Side-chain changes in a minibinder against a DUF1223 protein

The starting design is a 73-residue helical minibinder, and its target is a DUF1223 domain-containing protein from Gammaproteobacteria. Every structure and every effect on binding here comes from a computational model's assessment of the interface, and none is measured.

Target: MKNLKSLLITSLFFCSSTLMAKTIVSPAHQVNLVEVYSSQGCSSCPPAEKWLEQFKSHQQLFKKFIPINFHVDYWDHIGWKDPYAQRQFTQRQQRYSHLNYIHNIATPGFVVNGKGWNGWFRGKSLPIDNQKKVGKLSANIDDGLIKVQFAPESETAIKMQVHVAILGFDQITQVTRGENRGRDLSHDFVVLGYKREKLGREEGQLSTQMLLPTTNGHISEKQAIVVWVAEQDNPQPIQVVGDWL

Starting binder: SRAVILKILENPDDDDIFRAFEQFQKDSQREFERRVADDTGGDPELMERRRQAMYREQHRQMEEFMKLWREKQ

The two are predicted to dock like this:
């Protein structure tokens, strides 16, 4: 009787945990974080949004590269308020400029592995190959809690942060004012929610846990999570991991 | 700033053209940041509004640059 009750209880807990939990692990080589800075108020941004759409079915998505679409707020007061825009995403782009990793603040704007990339304007292919060994990043997502661990390739005393973003897909907005008035705009990889936390040191391994970011009232049937680590006060990613939710 | 863009486009190499345009925008941003506190009396909200206007101007310059560069091709 003990084994039958124990088996049933174990099966129920196992089924519940299996249905709700997800673990994602990066390779030791750097995954390319591909940052796009966009806005619904930006008339030249729809082609970049269309360009992002193709990566939803790319065989190397989440393996070699992860797009992330940040909406900035500096178009919001000239006729159309972008519902995805957040000042903190403008501030992220500003931080790159302040540190001289990009030389202009514009939309659409592109940052690959923490450096400005003008290849989109020139018709170049997205760089997805990367042989830099940086270490493994893992995330366990269970019931709205995320536990993050980073094993850097080399031991370091550098203070680090974890960044967590929830991405939306197939987001459609009918724009009624501003430069894109009369258009239906579509977005993929668009940041719905974002959070960051200090990465603590525990037995030589860097780790933290936090609640998942809220999606700020946005509804997206298809979602992904992106987790990256960076030095404190430096937006350049060291390692990135992500997957569908 | 059309005259600056046209001078940049005199370069024969696309890498040099894009680098020069990026440098032009960077220099403009540095000059803006050097002046914005004095121009606004240090008011943080007015400084931020001026900064956002500068970003929109740089976007307009990028659109003009791209148009002229494509016409040259």

The binder meets a site made largely of target loops. Along its second helix, D15 forms a salt bridge with target R122, F18 rests against that same arginine, and E22, Q25, K26 and Q29 hydrogen-bond to target N118, N104, N100 and S97, respectively. Along its third helix, Q52, Y55, R56 and H59 gather around target Y74 and W75, E63 reaches target S43 and S44, and M66 lies against target F121. Each trial alters the best design so far, called the template, and is compared with it.

Trial 1. What does E63Y do to the starting design?

Result: It comes out behind in the prediction. The glutamate hydrogen-bonds to target S43 and S44, whereas the tyrosine variant cannot be placed reliably. A rigid ring may fit poorly beside these small polar residues.

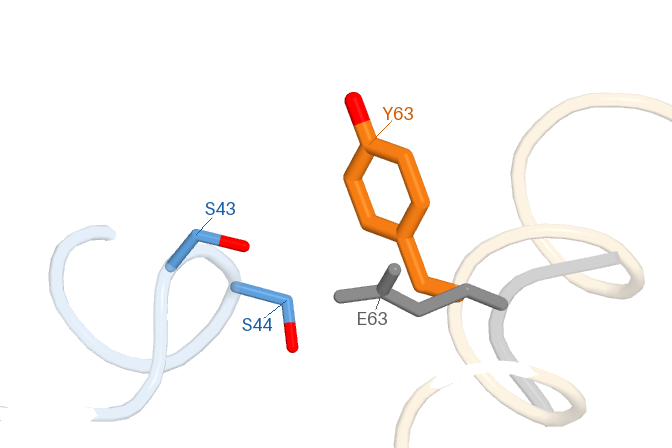
E63Y beside target S43 and S44, with the old side chain gray, the new one orange and target residues blue. These views use one predicted model apiece and draw its polar contacts as dashes; the text goes by what most predictions agree on, which may be fewer bonds.

Trial 2. How do Y55R and M62A fare together?

Result: The pair is predicted to be severely damaging. Binder Y55 nestles among target Y74, Q94 and I105 and hydrogen-bonds to Q94, while binder M62 only grazes target N104. The variant's position is uncertain. Losing the well-surrounded ring seems the likelier cause, but the changes are not tested separately.

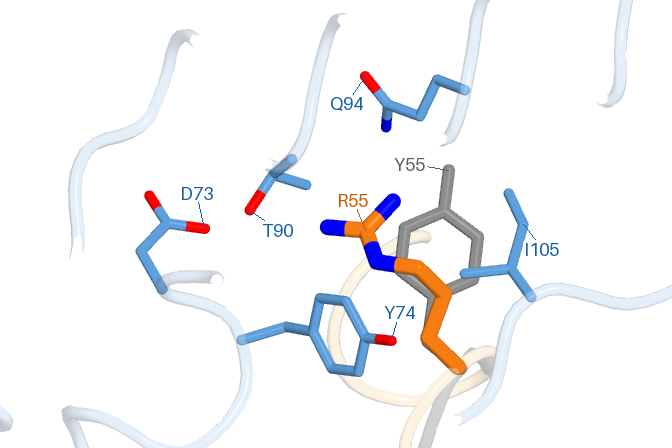
Y55R, laid onto the template's pose, near target Y74, Q94 and I105.

Trial 3. What follows from H59V?

Result: The variant falls far behind in the prediction. The histidine lies against target W75 and hydrogen-bonds to the backbone of target T107. Valine is shorter and its side chain cannot make that bond, which may be why no dependable binding arrangement emerges.

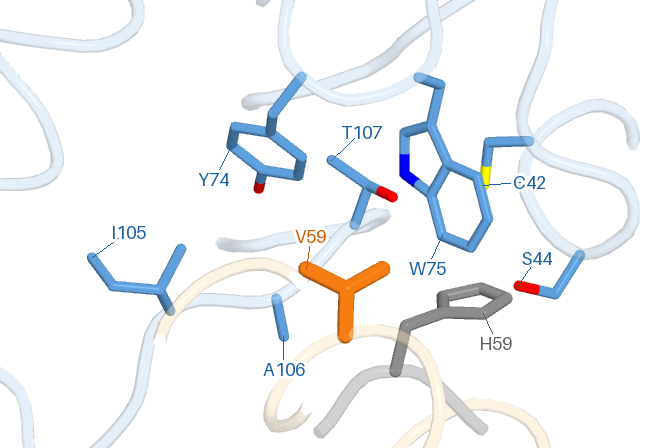
H59V among target S44, W75 and T107.

Trial 4. And H59M, combined with W69M?

Result: This is predicted to be strongly deleterious, with no well-defined placement. Binder W69 only brushes target F121 and R122, so suspicion falls mainly on position 59, though either change could contribute. Methionine reaches farther than valine but likewise lacks histidine's ring and its hydrogen bond to the target backbone.

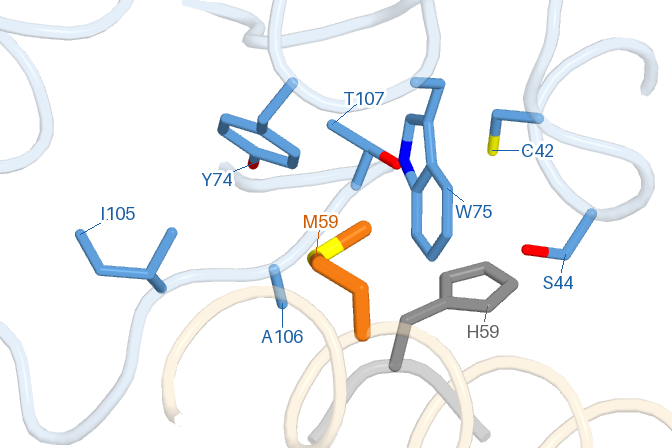
H59M with target W75, A106 and T107.

Trial 5. What happens with Q29L, on the second helix?

Result: It is predicted to be highly advantageous and becomes the template. Glutamine's hydrogen bond to target S97 gives way to leucine packing against target N104 and I105. Binder Q58 also gains contact with target N104 and a hydrogen bond to the backbone of target I105. Covering this loop with a nonpolar side chain appears to be worth more than the lost polar contact.

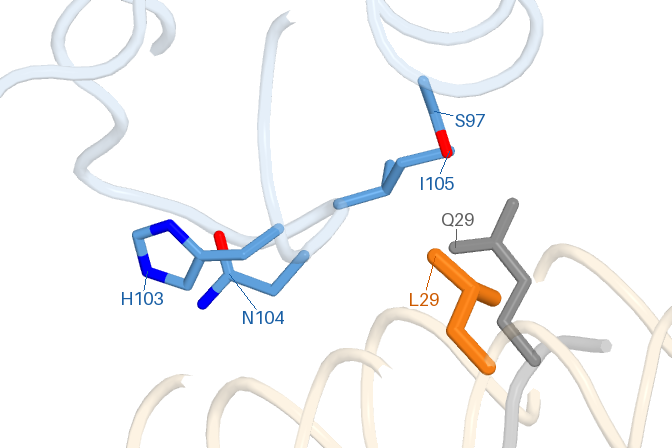
Q29L near target S97, N104 and I105.

Trial 6. How does this template respond to H59V with M62F?

Result: The prediction puts the pair far behind. In the template, H59 holds its contacts with target W75 and T107, and binder M62 now rests on target F121. The variant has no trustworthy placement. Since H59V alone is very damaging in the earlier prediction, little can be concluded about the phenylalanine.

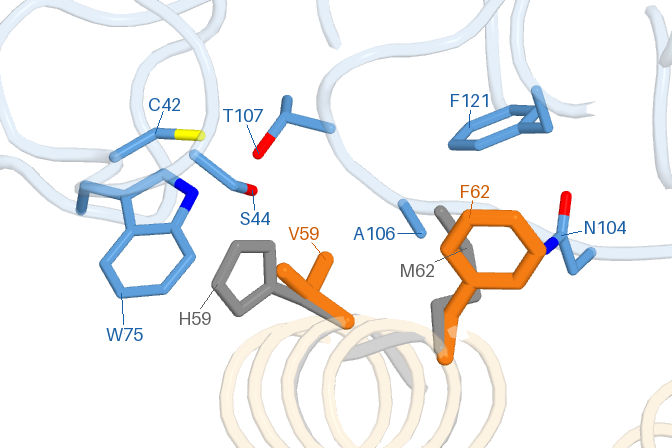
H59V and M62F, laid onto the template's pose, with target W75, T107 and F121.

Trial 7. What about Y55I together with Q58V?

Result: These changes are predicted to be very damaging, and the binder's position becomes unclear. Isoleucine cannot keep tyrosine's hydrogen bond to target Q94, nor can valine keep glutamine's bond to the backbone of target I105. Either loss could matter, as could the shorter reach of both side chains.

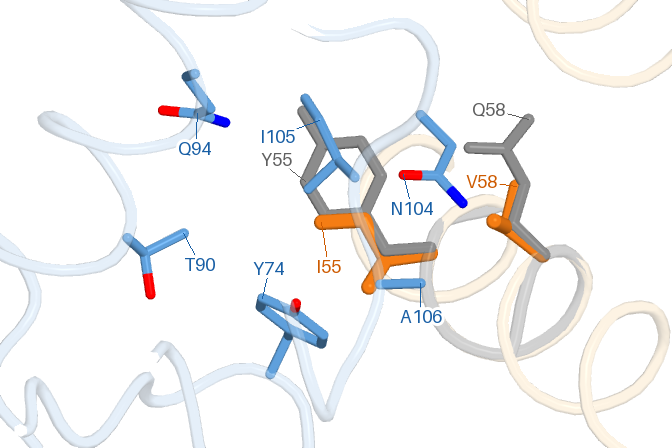
Y55I and Q58V, overlaid on the template's pose, with target Y74, Q94, N104 and I105.

Trial 8. Where does D14Q leave the design?

Result: It comes out behind in the prediction. Aspartate and glutamine both make only glancing contact with target R122, so the contacts do not explain the loss.

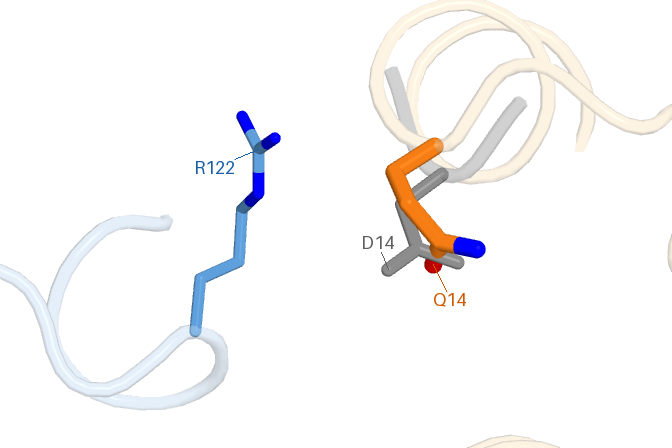
D14Q beside target R122.

Trial 9. What is the effect of L29K?

Result: A strongly deleterious effect is predicted. Leucine fits against target N104 and I105, while the lysine variant finds no reliable seat. Burying a charge without a partner is costly, a plausible problem next to the target's isoleucine.

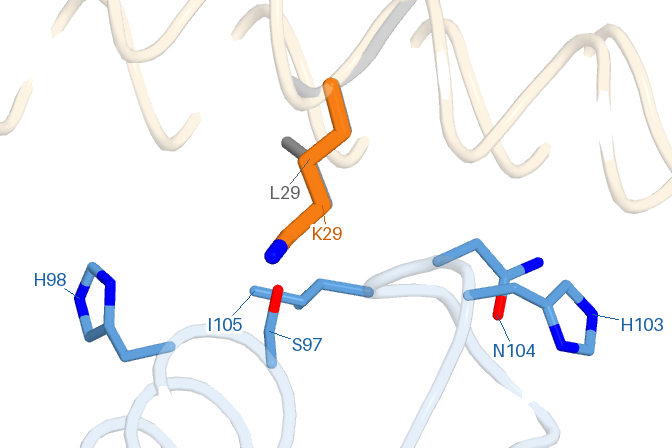
L29K, laid onto the template's pose, near target S97, N104 and I105.

Trial 10. How does Q52H compare with the template?

Result: It is predicted to be beneficial and is carried forward alongside L29. Glutamine hydrogen-bonds to target D73 and touches target Y74; histidine lies against both, without the hydrogen bond. Its compact, flat ring may match this surface better than a flexible amide does.

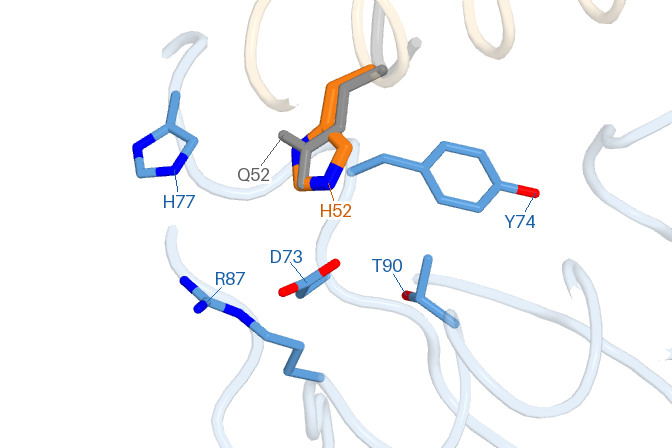
Q52H with target D73, Y74 and H77.

Trial 11. What if H52R and Y55W are made together?

Result: The variant lands far behind in the prediction, with its placement unresolved. It replaces both the histidine against target D73 and Y74 and the tyrosine bonded to target Q94. Tryptophan may be too large for the tyrosine's niche, but the arginine's share is unknown.

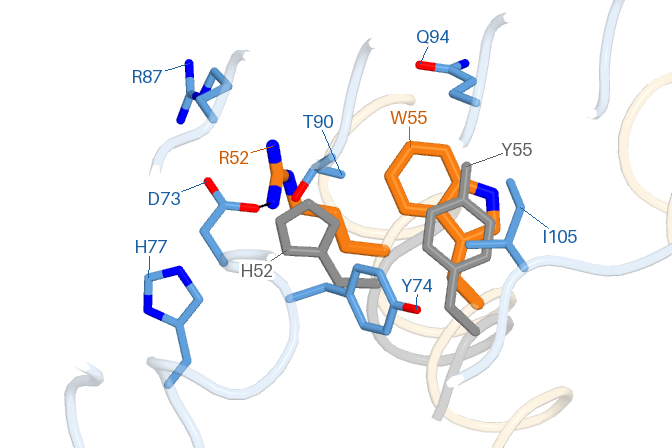
H52R and Y55W among target D73, Y74, Q94 and I105.

Trial 12. What comes of pairing R60Y with E63K?

Result: The pair comes out ahead in the prediction, and both changes enter the template. Binder R60 has no lasting contact with the target, whereas Y60 leans on target W75 and E179 and hydrogen-bonds to the latter. At binder position 63, glutamate's bond to target S44 is exchanged for lysine's bond to target S43, and binder H59 gains contact with target S44. The tyrosine plausibly widens the interface while the flexible lysine preserves a polar link, but neither can be credited alone.

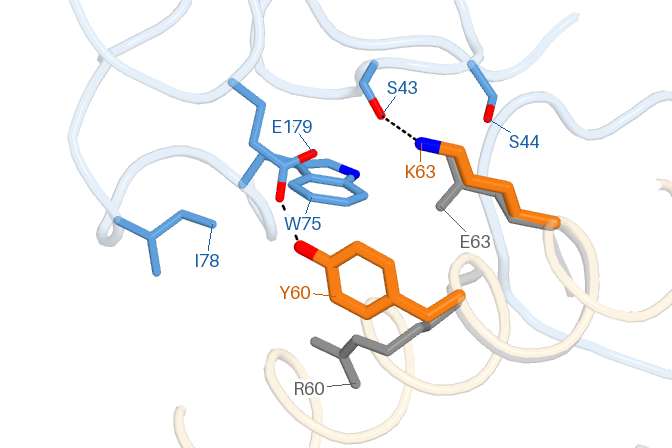
R60Y and E63K with target S43, S44, W75 and E179.

Trial 13. How does R56V fare?

Result: It is predicted to be tolerated, with no clear gain, so the template keeps R56. Valine loses the hydrogen bond to the backbone of target Y74 yet still touches target Y74, W75 and I78. This suggests that arginine serves here mostly through packing.

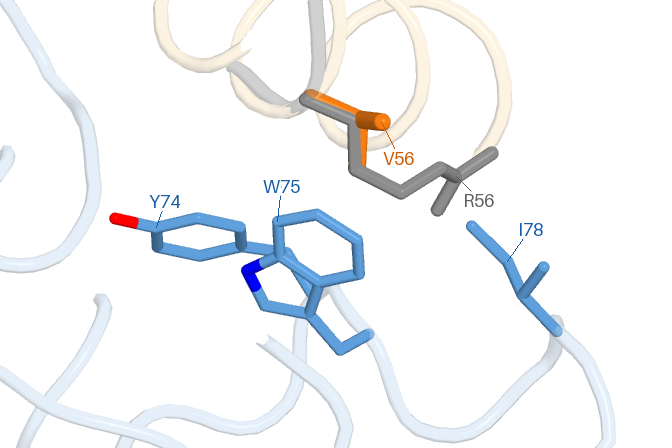
R56V against target Y74, W75 and I78.

Trial 14. What does D14A do?

Result: The change is predicted to be neutral, and D14 stays. Alanine, like aspartate, scarcely reaches target R122. Because alanine also removes the negative charge, charge loss alone is unlikely to explain the outcome of D14Q.

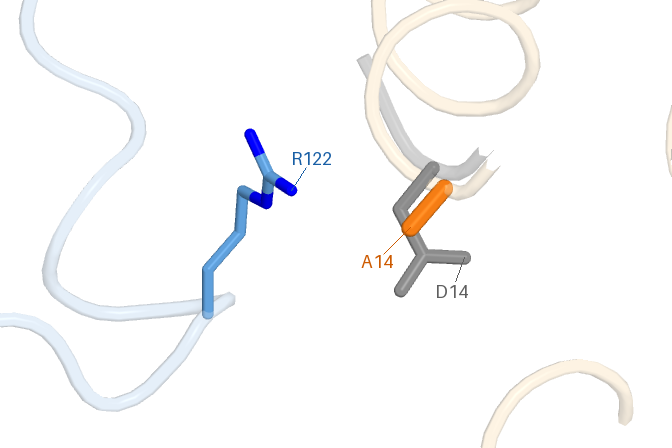
D14A beside target R122.

Trial 15. How does the design respond to L29A?

Result: The prediction finds it damaging, so leucine remains. Alanine keeps no consistent contact where leucine meets target N104 and I105. Binder K26 also loses a backbone-to-backbone hydrogen bond with target H103, and binder Q58 loses its packing with target N104. A new hydrogen bond from binder E48 to target Q94 apparently does not compensate. Position 29 seems to need size as well as nonpolar character.

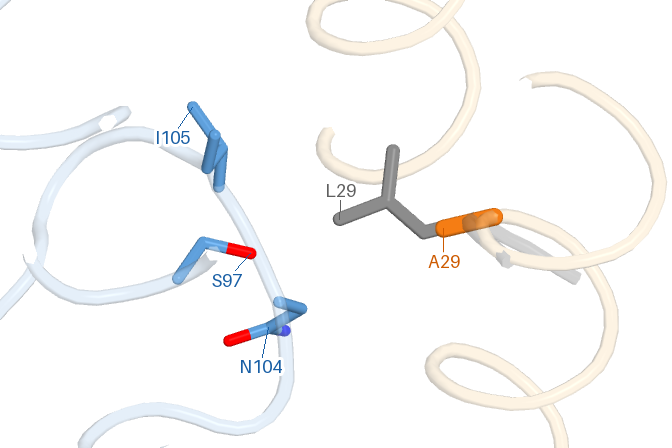
L29A near target S97, N104 and I105.

The best design is therefore that of trial 12, carrying Q29L, Q52H, R60Y and E63K. It comes out far ahead of the start in the prediction, and its interface is modelled with confidence.

Final binder: SRAVILKILENPDDDDIFRAFEQFQKDSLREFERRVADDTGGDPELMERRRHAMYREQHYQMKEFMKLWREKQ

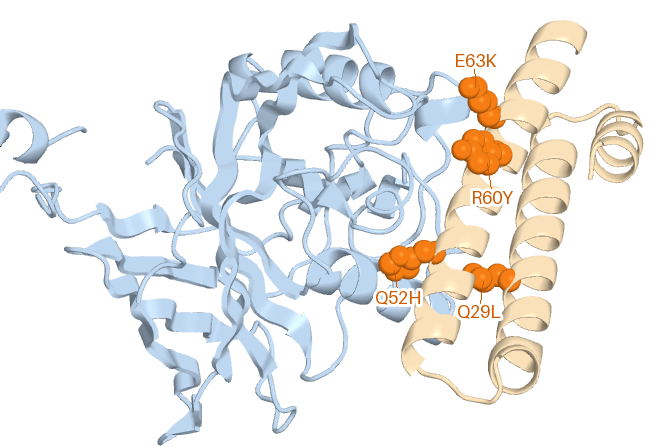
The whole final complex, with the target pale blue, the binder pale orange and the side chains that differ from the start as orange spheres.

What, then, does this target want from a binder? The predictions favor a sizeable nonpolar side chain, leucine, at binder position 29 against target N104 and I105, with binder Q58 bonding to the backbone of that loop. Around target Y74 and W75 they favor rings with polar atoms: histidine at binder position 52, tyrosine at 55 bonded to target Q94, and histidine at 59 bonded to the backbone of target T107. They also favor, as a pair, binder Y60 against target W75 and E179 and binder K63 reaching target S43.

Binder position 56 accepts valine, which keeps its packing, and peripheral position 14 accepts alanine but fares worse with glutamine. The predictions argue against lysine or alanine at 29, valine at 59 and tyrosine at 63. They also put every variant that replaces binder Y55 or H59 far behind, although Y55, like Q58, is only ever changed together with another residue.